Scientist: The target is a thymidine kinase from Eubacteriales, possibly just one domain of it, and the binder is a nanobody.

Target: MKSMSYYMVTVLCGHVGSGKTIEITRYFKDCDILSAYNSARTMPRSKKNPTCVKQVKEISMEEYLLGKQLEKTNLYLNTYKHA

Starting nanobody: QVQLQESGGGLVQPGGSLRLSCAASGDISRFAFAGWYRQSPGKQRELVATIFGPGDTYHVYSVKGRFTISRENAKNAWYLQMNSLKPEDTGVYYCHAQDADFRNSWGQGTQVTVSS

In silico complex, binder last:
């Protein structure tokens, strides 16, 4: 029986006052899905509304590992430092 | 604060079905997510299923394929269809929701008992 779960969460973010919106995807493991969801939507520039999370789903370990590599090269994530 | 009320619990034999309903006193389209938890005596409350604002659903592994969460925004309600019930599903089921500002709402709980 599998004991570890992996998730991806895509959040709508924007720069204050810019009018631009970007999608930021984060990847989580070894946690419950609601914790992953809330961690993603507490990012400093996430939109503050019930639909700011565009997608949440359980993913495979392979997808998680690839996603964590993508996070490391994502300029938005590395520029803003996570709150 | 939005108030939540569960209904549909009861006593059922193994293999049976129940449908739980959660009625909300306000507009559920404002919730970031809504779902169901359960608690067996002496254990911590555990997540069972969640429906998120965009409509994505999640079910914990132990109920996947047997339980289905659904939502009716027009009726300010969400549901848990529970099929192929097992004795280990016995517990108090709570509906729960969290809004965009991280405020939590909980129902009072409804008992589900699965026994021969």
């Amino acid at each position: 029986m599998k004991s570890m779960s992996y998730y991806m969460v895509t959040v709508l973010c924007g720069h204050v006052g810019s009018g631009k919106t970007i999608e930021i995807t984060r990847y989580f493991k070894d946690c419950d899905i609601l914790s992953a969801y809330n961690s993603a939507r507490t990012m400093p520039r996430s939109k503050k509304n019930p639909t700011c999370v565009k997608q949440v789903k359980e993913i495979s370990m392979e997808e998680y590992l690839l996603g964590k590599q993508l996070e490391k090269t994502n300029l938005y994530l590395n520029t803003y430092k996570h709150a | 604060q939005v108030q939540l009320q569960e209904s549909g619990g009861g006593l059922v034999q193994p293999g049976g079905s129940l449908r739980l309903s959660c009625a909300a006193s306000g507009d559920i389209s404002r919730f970031a997510f809504a779902g169901w938890y359960r608690q067996s005596p002496g254990k911590q409350r555990e997540l069972v299923a969640t429906i998120f604002g965009p409509g994505d659903t999640y079910h914990v592994y132990s109920v996947k394929g047997r339980f289905t969460i659904s939502r009716e925004n027009a009726k300010n309600a969400w549901y848990l269809q529970m099929n192929s019930l097992k004795p280990e599903d016995t517990g108090v089921y709570y509906c729960h929701a969290q809004d965009a500002d991280f405020r939590n709402s909980w129902g009072q709980g409804t008992q589900v008992t699965v026994s021969s």

Where is the site?

Colleague: It centres on the target's helical residues Ile33, Leu34, Tyr37, Asn38, Arg41 and Thr42, and the stretch from Pro50 to Glu58. Numbering is sequential along each chain, not by an antibody scheme. All structures and outcomes here are computed, with no binder made or tested.

Scientist: Each mutant builds on the best design so far. What does p.Phe33Asp do? This CDR1 ring packs on target Leu34 and Tyr37.

Colleague: The mutant ranks far lower and has no reliable pose. A charge is probably costly against that hydrophobic patch.

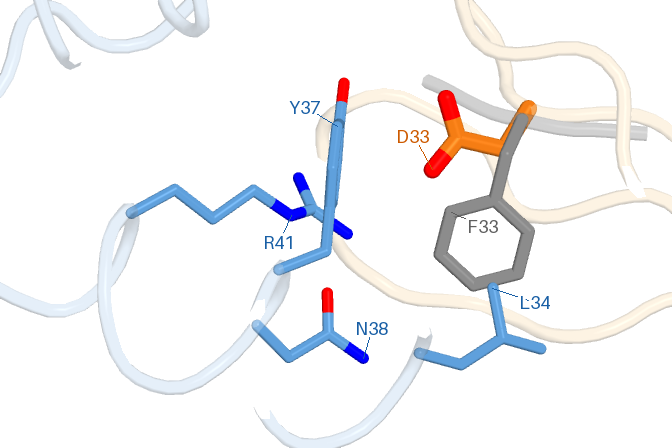
Binder p.Phe33Asp is overlaid on the earlier pose near Leu34 and Tyr37, with the old side chain gray, the new one orange and target residues blue. These views use one predicted model apiece and draw its polar contacts as dashes; the text goes by what most predictions agree on, which may be fewer bonds.

Scientist: What about p.Tyr58Trp with p.Gln98Arg? In CDR2, Tyr58 rests on target Ile33; in CDR3, Gln98 hydrogen-bonds to target Asn38 and Arg41.

Colleague: Predicted affinity falls sharply, and placement is uncertain. Tryptophan may be too bulky, or arginine may repel target Arg41.

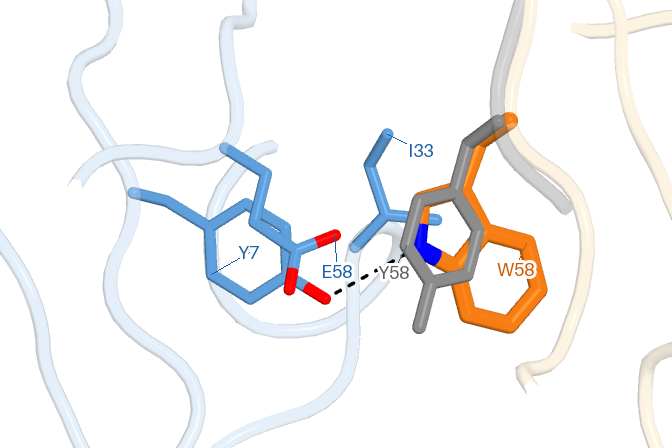
Binder p.Tyr58Trp is shown with target Tyr7, Ile33 and Glu58.

Scientist: And p.Phe31Leu, where the CDR1 ring only grazes target Pro50?

Colleague: It ranks higher and becomes the best design so far. Leucine makes no lasting contact, but binder Arg30 now meets target Pro50, and binder Pro54 meets target Val53. The benefit may be indirect, through loop shape.

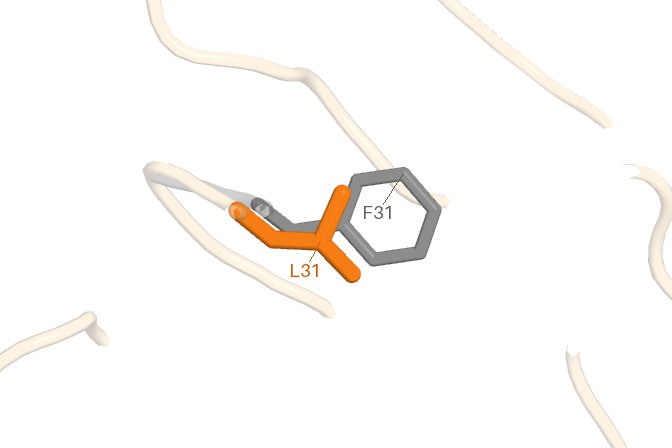
Binder p.Phe31Leu is shown, with no target residue near enough to draw.

Scientist: How do p.Arg30Phe and p.Ala100Tyr fare? Arg30 lies against target Pro50, and the backbone of Ala100 in CDR3 hydrogen-bonds to target Arg41.

Colleague: Predicted binding is essentially unchanged, so neither is kept. Tyr100 adds hydrogen bonds to target Tyr37 and the Pro50 backbone, while Phe30 hardly reaches that proline. Extra contacts need not bring a gain.

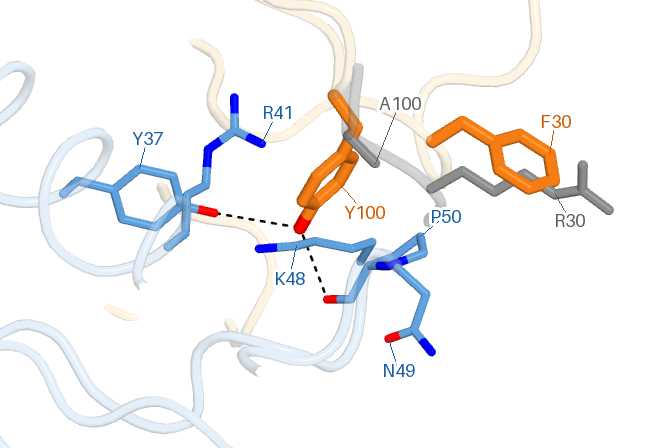
Binder p.Arg30Phe and p.Ala100Tyr are shown with target Tyr37, Arg41 and Pro50.

Scientist: Consider p.Ala32Val with p.Gly53Asn. Ala32 in CDR1 packs on target Tyr37 and bonds to it through its backbone; Gly53 in CDR2 just brushes it.

Colleague: The pair is superior by the score, and both carry forward. Val32 also reaches target Arg41 and Pro50, while Asn53 hydrogen-bonds to the Pro50 backbone and touches Thr51. Either could help, although binder Gln98 loses its bond to Arg41.

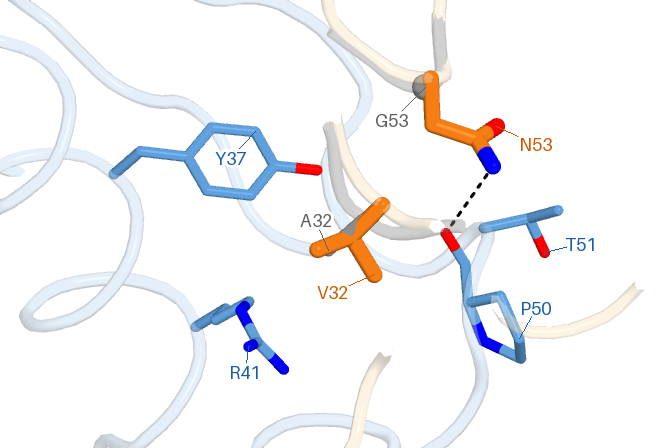
Binder p.Ala32Val and p.Gly53Asn are shown with target Tyr37, Arg41, Pro50 and Thr51.

Scientist: In CDR3, Phe102 covers target Asn38, Arg41 and Thr42. What happens with p.Phe102Leu?

Colleague: It is predicted to be very harmful. Leucine reaches only Asn38, and binder Val32 loses its bond to target Tyr37. A broad ring seems necessary to span this helix face.

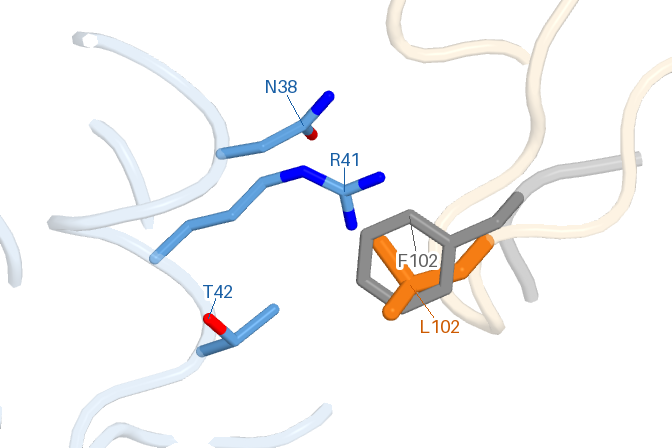
Binder p.Phe102Leu is shown with target Asn38, Arg41 and Thr42.

Scientist: Suppose p.Leu31Phe accompanies p.Phe33Asp. Leu31 skims target Pro50, and Phe33 sits on target Leu34 and Tyr37.

Colleague: That ranks far lower, with no dependable pose. Both mutations go in directions the predictions already disfavor, and aspartate alone could explain it.

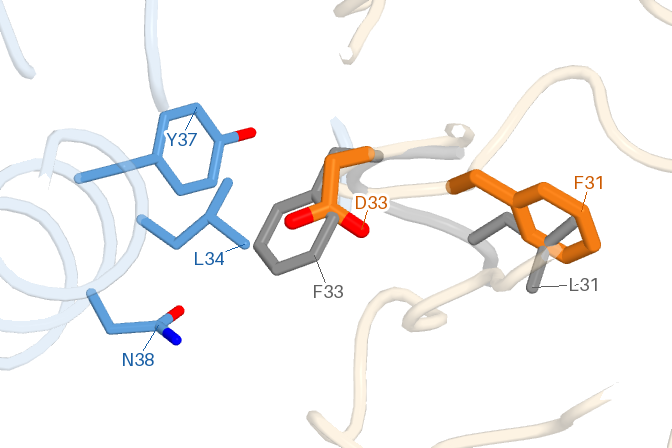
Binder p.Leu31Phe and p.Phe33Asp are overlaid on the earlier pose near target Leu34, Tyr37 and Asn38.

Scientist: What of p.Asp56Ser with p.Tyr58Asn? Asp56 in CDR2 packs on target Val56 and hydrogen-bonds to its backbone; Tyr58 contacts target Ile33.

Colleague: Predicted binding is greatly reduced, and the model cannot place the binder confidently. Smaller side chains may forfeit both the bond and the packing, but their shares can't be separated.

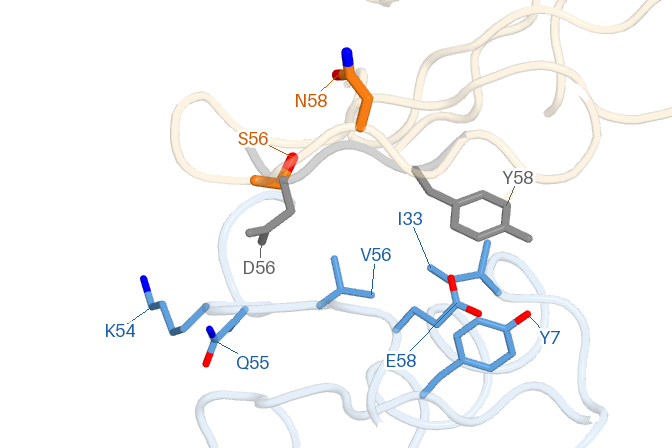
Binder p.Asp56Ser and p.Tyr58Asn are overlaid on the earlier pose near target Ile33, Val56 and Glu58.

Scientist: And p.Arg30Tyr with p.Val32Trp? Arg30 touches target Pro50, and Val32 touches target Tyr37, Arg41 and Pro50.

Colleague: The mutant is far inferior by the score. Tyr30 makes little contact. Trp32 extends to target Lys48, Asn49 and Cys52, but binder Asn53 and Ala100 lose their hydrogen bonds, suggesting that its bulk displaces neighbors.

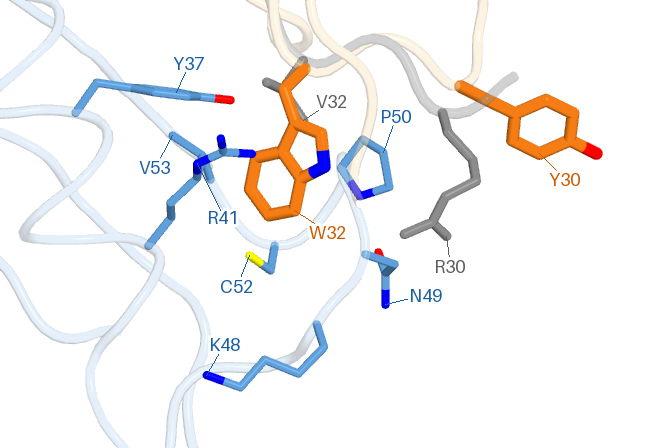
Binder p.Arg30Tyr and p.Val32Trp are shown with target Tyr37, Arg41 and Lys48 through Pro50.

Scientist: Take p.Phe33Gln, at the ring against target Leu34 and Tyr37, with p.Tyr58Phe, at the ring against target Ile33.

Colleague: Predicted affinity falls steeply, and no trustworthy pose emerges. I suspect polar glutamine on the hydrophobic patch, though the missing hydroxyl might matter too.

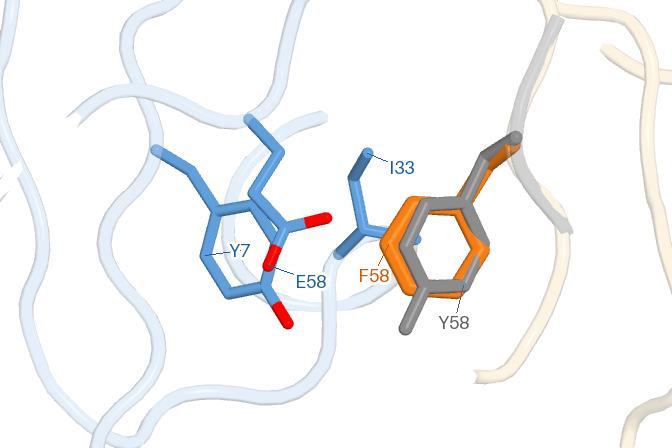
Binder p.Tyr58Phe is overlaid on the earlier pose near target Tyr7, Ile33 and Glu58.

Scientist: How about p.Val32Ala with p.Pro54Asn? Val32 contacts target Tyr37, Arg41 and Pro50; Pro54 in CDR2 contacts target Val53 and Lys54.

Colleague: Predicted binding is improved, making this the best design so far. Ala32 keeps Tyr37 and Pro50, and Asn54 hydrogen-bonds to the Lys54 backbone, which proline cannot do. That may be the gain, though neither mutation is isolated. Binder Asn53 trades its bond to Pro50 for packing, and binder Tyr58 reaches target Glu58.

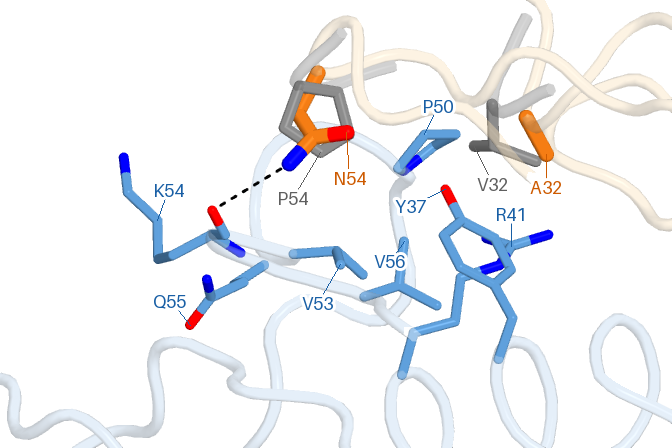
Binder p.Val32Ala and p.Pro54Asn are shown with target Tyr37, Pro50, Val53 and Lys54.

Scientist: What does p.Asp56His do, given the aspartate's bond to the target Val56 backbone?

Colleague: It ranks lower. Histidine rests on target Gln55 instead, and losing the bond is the likely cost.

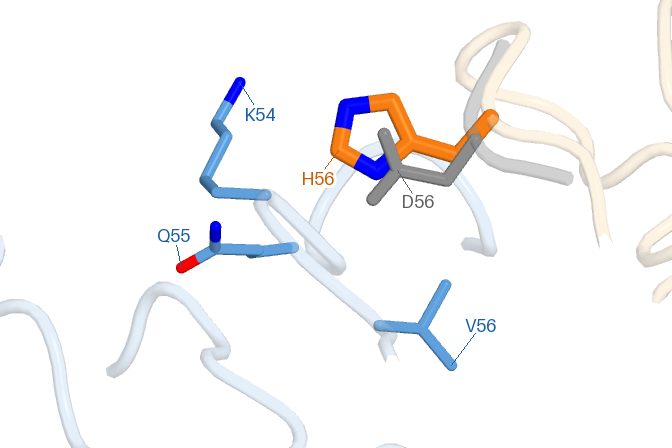
Binder p.Asp56His is shown with target Lys54, Gln55 and Val56.

Scientist: And p.Phe33Val, again facing target Leu34 and Tyr37?

Colleague: Predicted affinity falls. Valine still touches both, but binder Thr50 and Phe52 leave Leu34, and binder Ala32 loses its bond to Tyr37. Size apparently matters here as well as hydrophobicity.

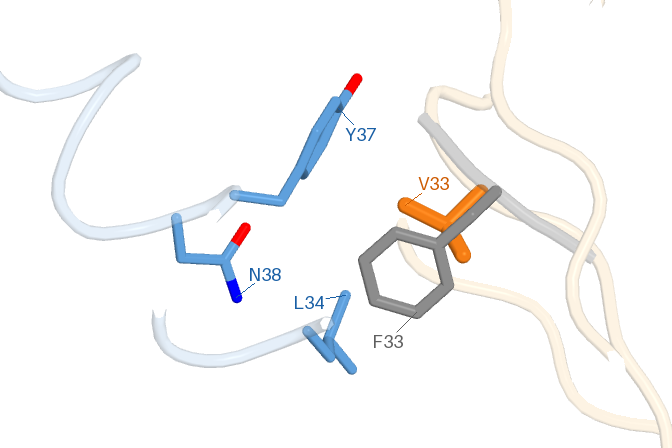
Binder p.Phe33Val is shown with target Leu34, Tyr37 and Asn38.

Scientist: What about p.Phe52Leu with p.Asp99Ser? Phe52 in CDR2 spans target Ile33, Leu34, Tyr37 and Val56, while Asp99 in CDR3 scarcely meets target Arg41.

Colleague: Together they are predicted to be strongly harmful. Ser99 gains a backbone bond to Arg41, but Leu52 misses Ile33 and Leu34, and binder Asp56 lets go of target Val56. The lost ring is the likelier cause.

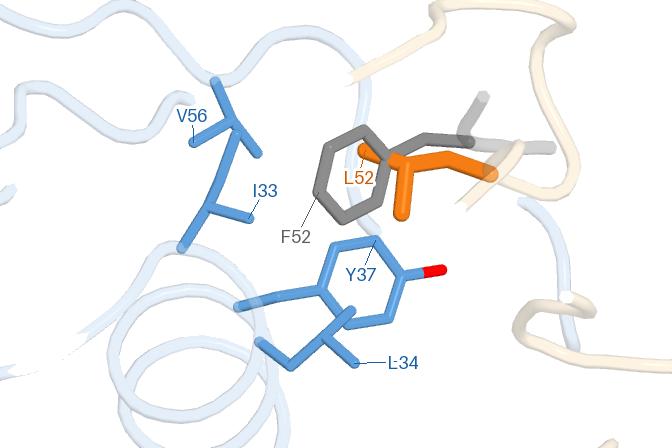
Binder p.Phe52Leu is shown with target Ile33, Leu34, Tyr37 and Val56.

Scientist: Gln98 hydrogen-bonds to target Asn38. How does p.Gln98Gly compare?

Colleague: It is inferior by the score. Glycine holds no stable contact, so the amide's bond probably contributes, though added flexibility could also hurt.

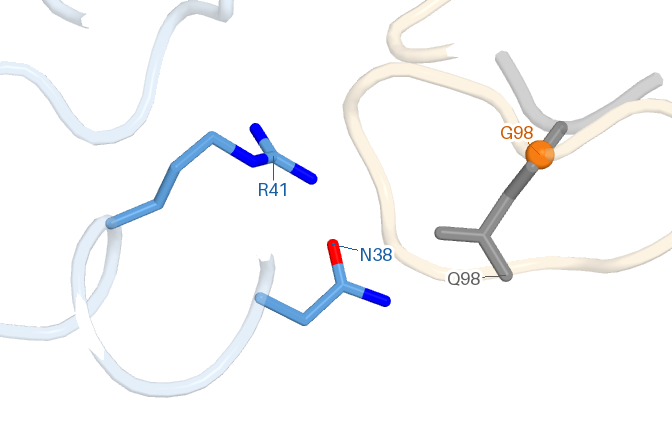
Binder p.Gln98Gly is shown with target Asn38 and Arg41.

Scientist: And p.Phe33Glu, replacing the ring on target Leu34 and Tyr37?

Colleague: The mutant ranks much lower, with its placement unresolved. As with aspartate, a carboxylate seems ill suited to this surface.

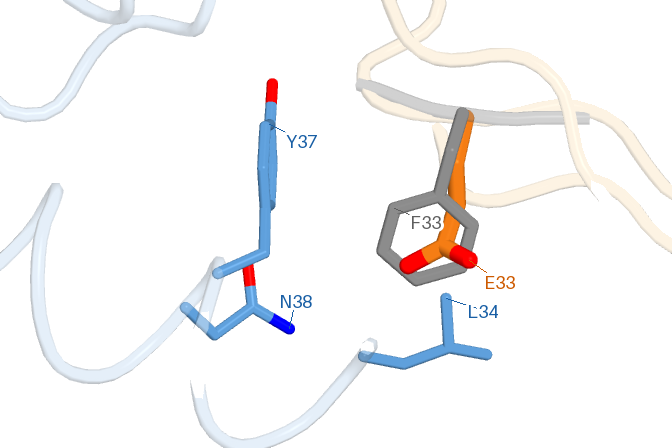
Binder p.Phe33Glu is overlaid on the earlier pose near target Leu34, Tyr37 and Asn38.

Scientist: What follows from p.Leu31Asp with p.Ala32Trp? Leu31 grazes target Pro50; Ala32 packs there and on target Tyr37, to which its backbone bonds.

Colleague: Predicted binding is severely reduced, and there is no convincing pose. Tryptophan may crowd the site, although the new charge could share the blame.

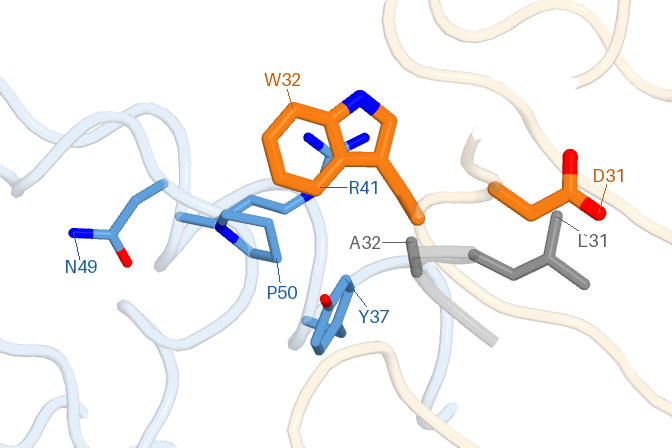
Binder p.Leu31Asp and p.Ala32Trp are shown with target Tyr37, Arg41 and Pro50.

Scientist: And p.Asp56Val, where aspartate both packs on and bonds to target Val56?

Colleague: It is predicted to be harmful. Valine keeps the packing but cannot make the side-chain hydrogen bond. As with histidine, that loss seems to outweigh contacts gained elsewhere.

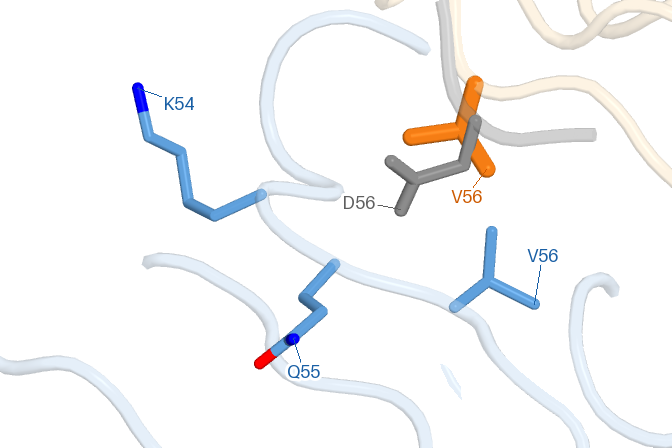
Binder p.Asp56Val is shown with target Lys54, Gln55 and Val56.

Scientist: Which design is best overall?

Colleague: The one carrying p.Phe31Leu, p.Gly53Asn and p.Pro54Asn, with position 32 back to alanine. It ranks far higher than the start. Its interface is confidently predicted and includes a salt bridge from framework Lys64 to target Glu58.

Final nanobody: QVQLQESGGGLVQPGGSLRLSCAASGDISRLAFAGWYRQSPGKQRELVATIFNNGDTYHVYSVKGRFTISRENAKNAWYLQMNSLKPEDTGVYYCHAQDADFRNSWGQGTQVTVSS

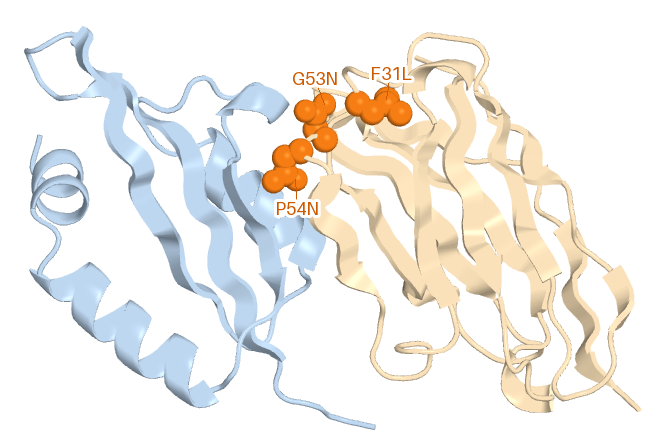
The final complex has the target in pale blue, the binder in pale orange and side chains that differ from the start as orange spheres.

Scientist: So what does this target want from a binder?

Colleague: The predictions favor aromatic rings on its helical surface: binder Phe33 on Leu34 and Tyr37, Phe102 across Asn38, Arg41 and Thr42, and probably Phe52 and Tyr58 by Ile33. Around these, they favor hydrogen bonds from binder Gln98 to target Asn38, and from binder Asp56 and probably Asn54 to the target's strand backbone. Elsewhere in the binder, leucine is preferred to phenylalanine at 31, while a small residue at 32 and asparagine at 53 have support only from paired mutations. Avoid charge at 33, smaller side chains at 33 or 102, losing the hydrogen bonds at 56 or 98, and probably tryptophan at 32.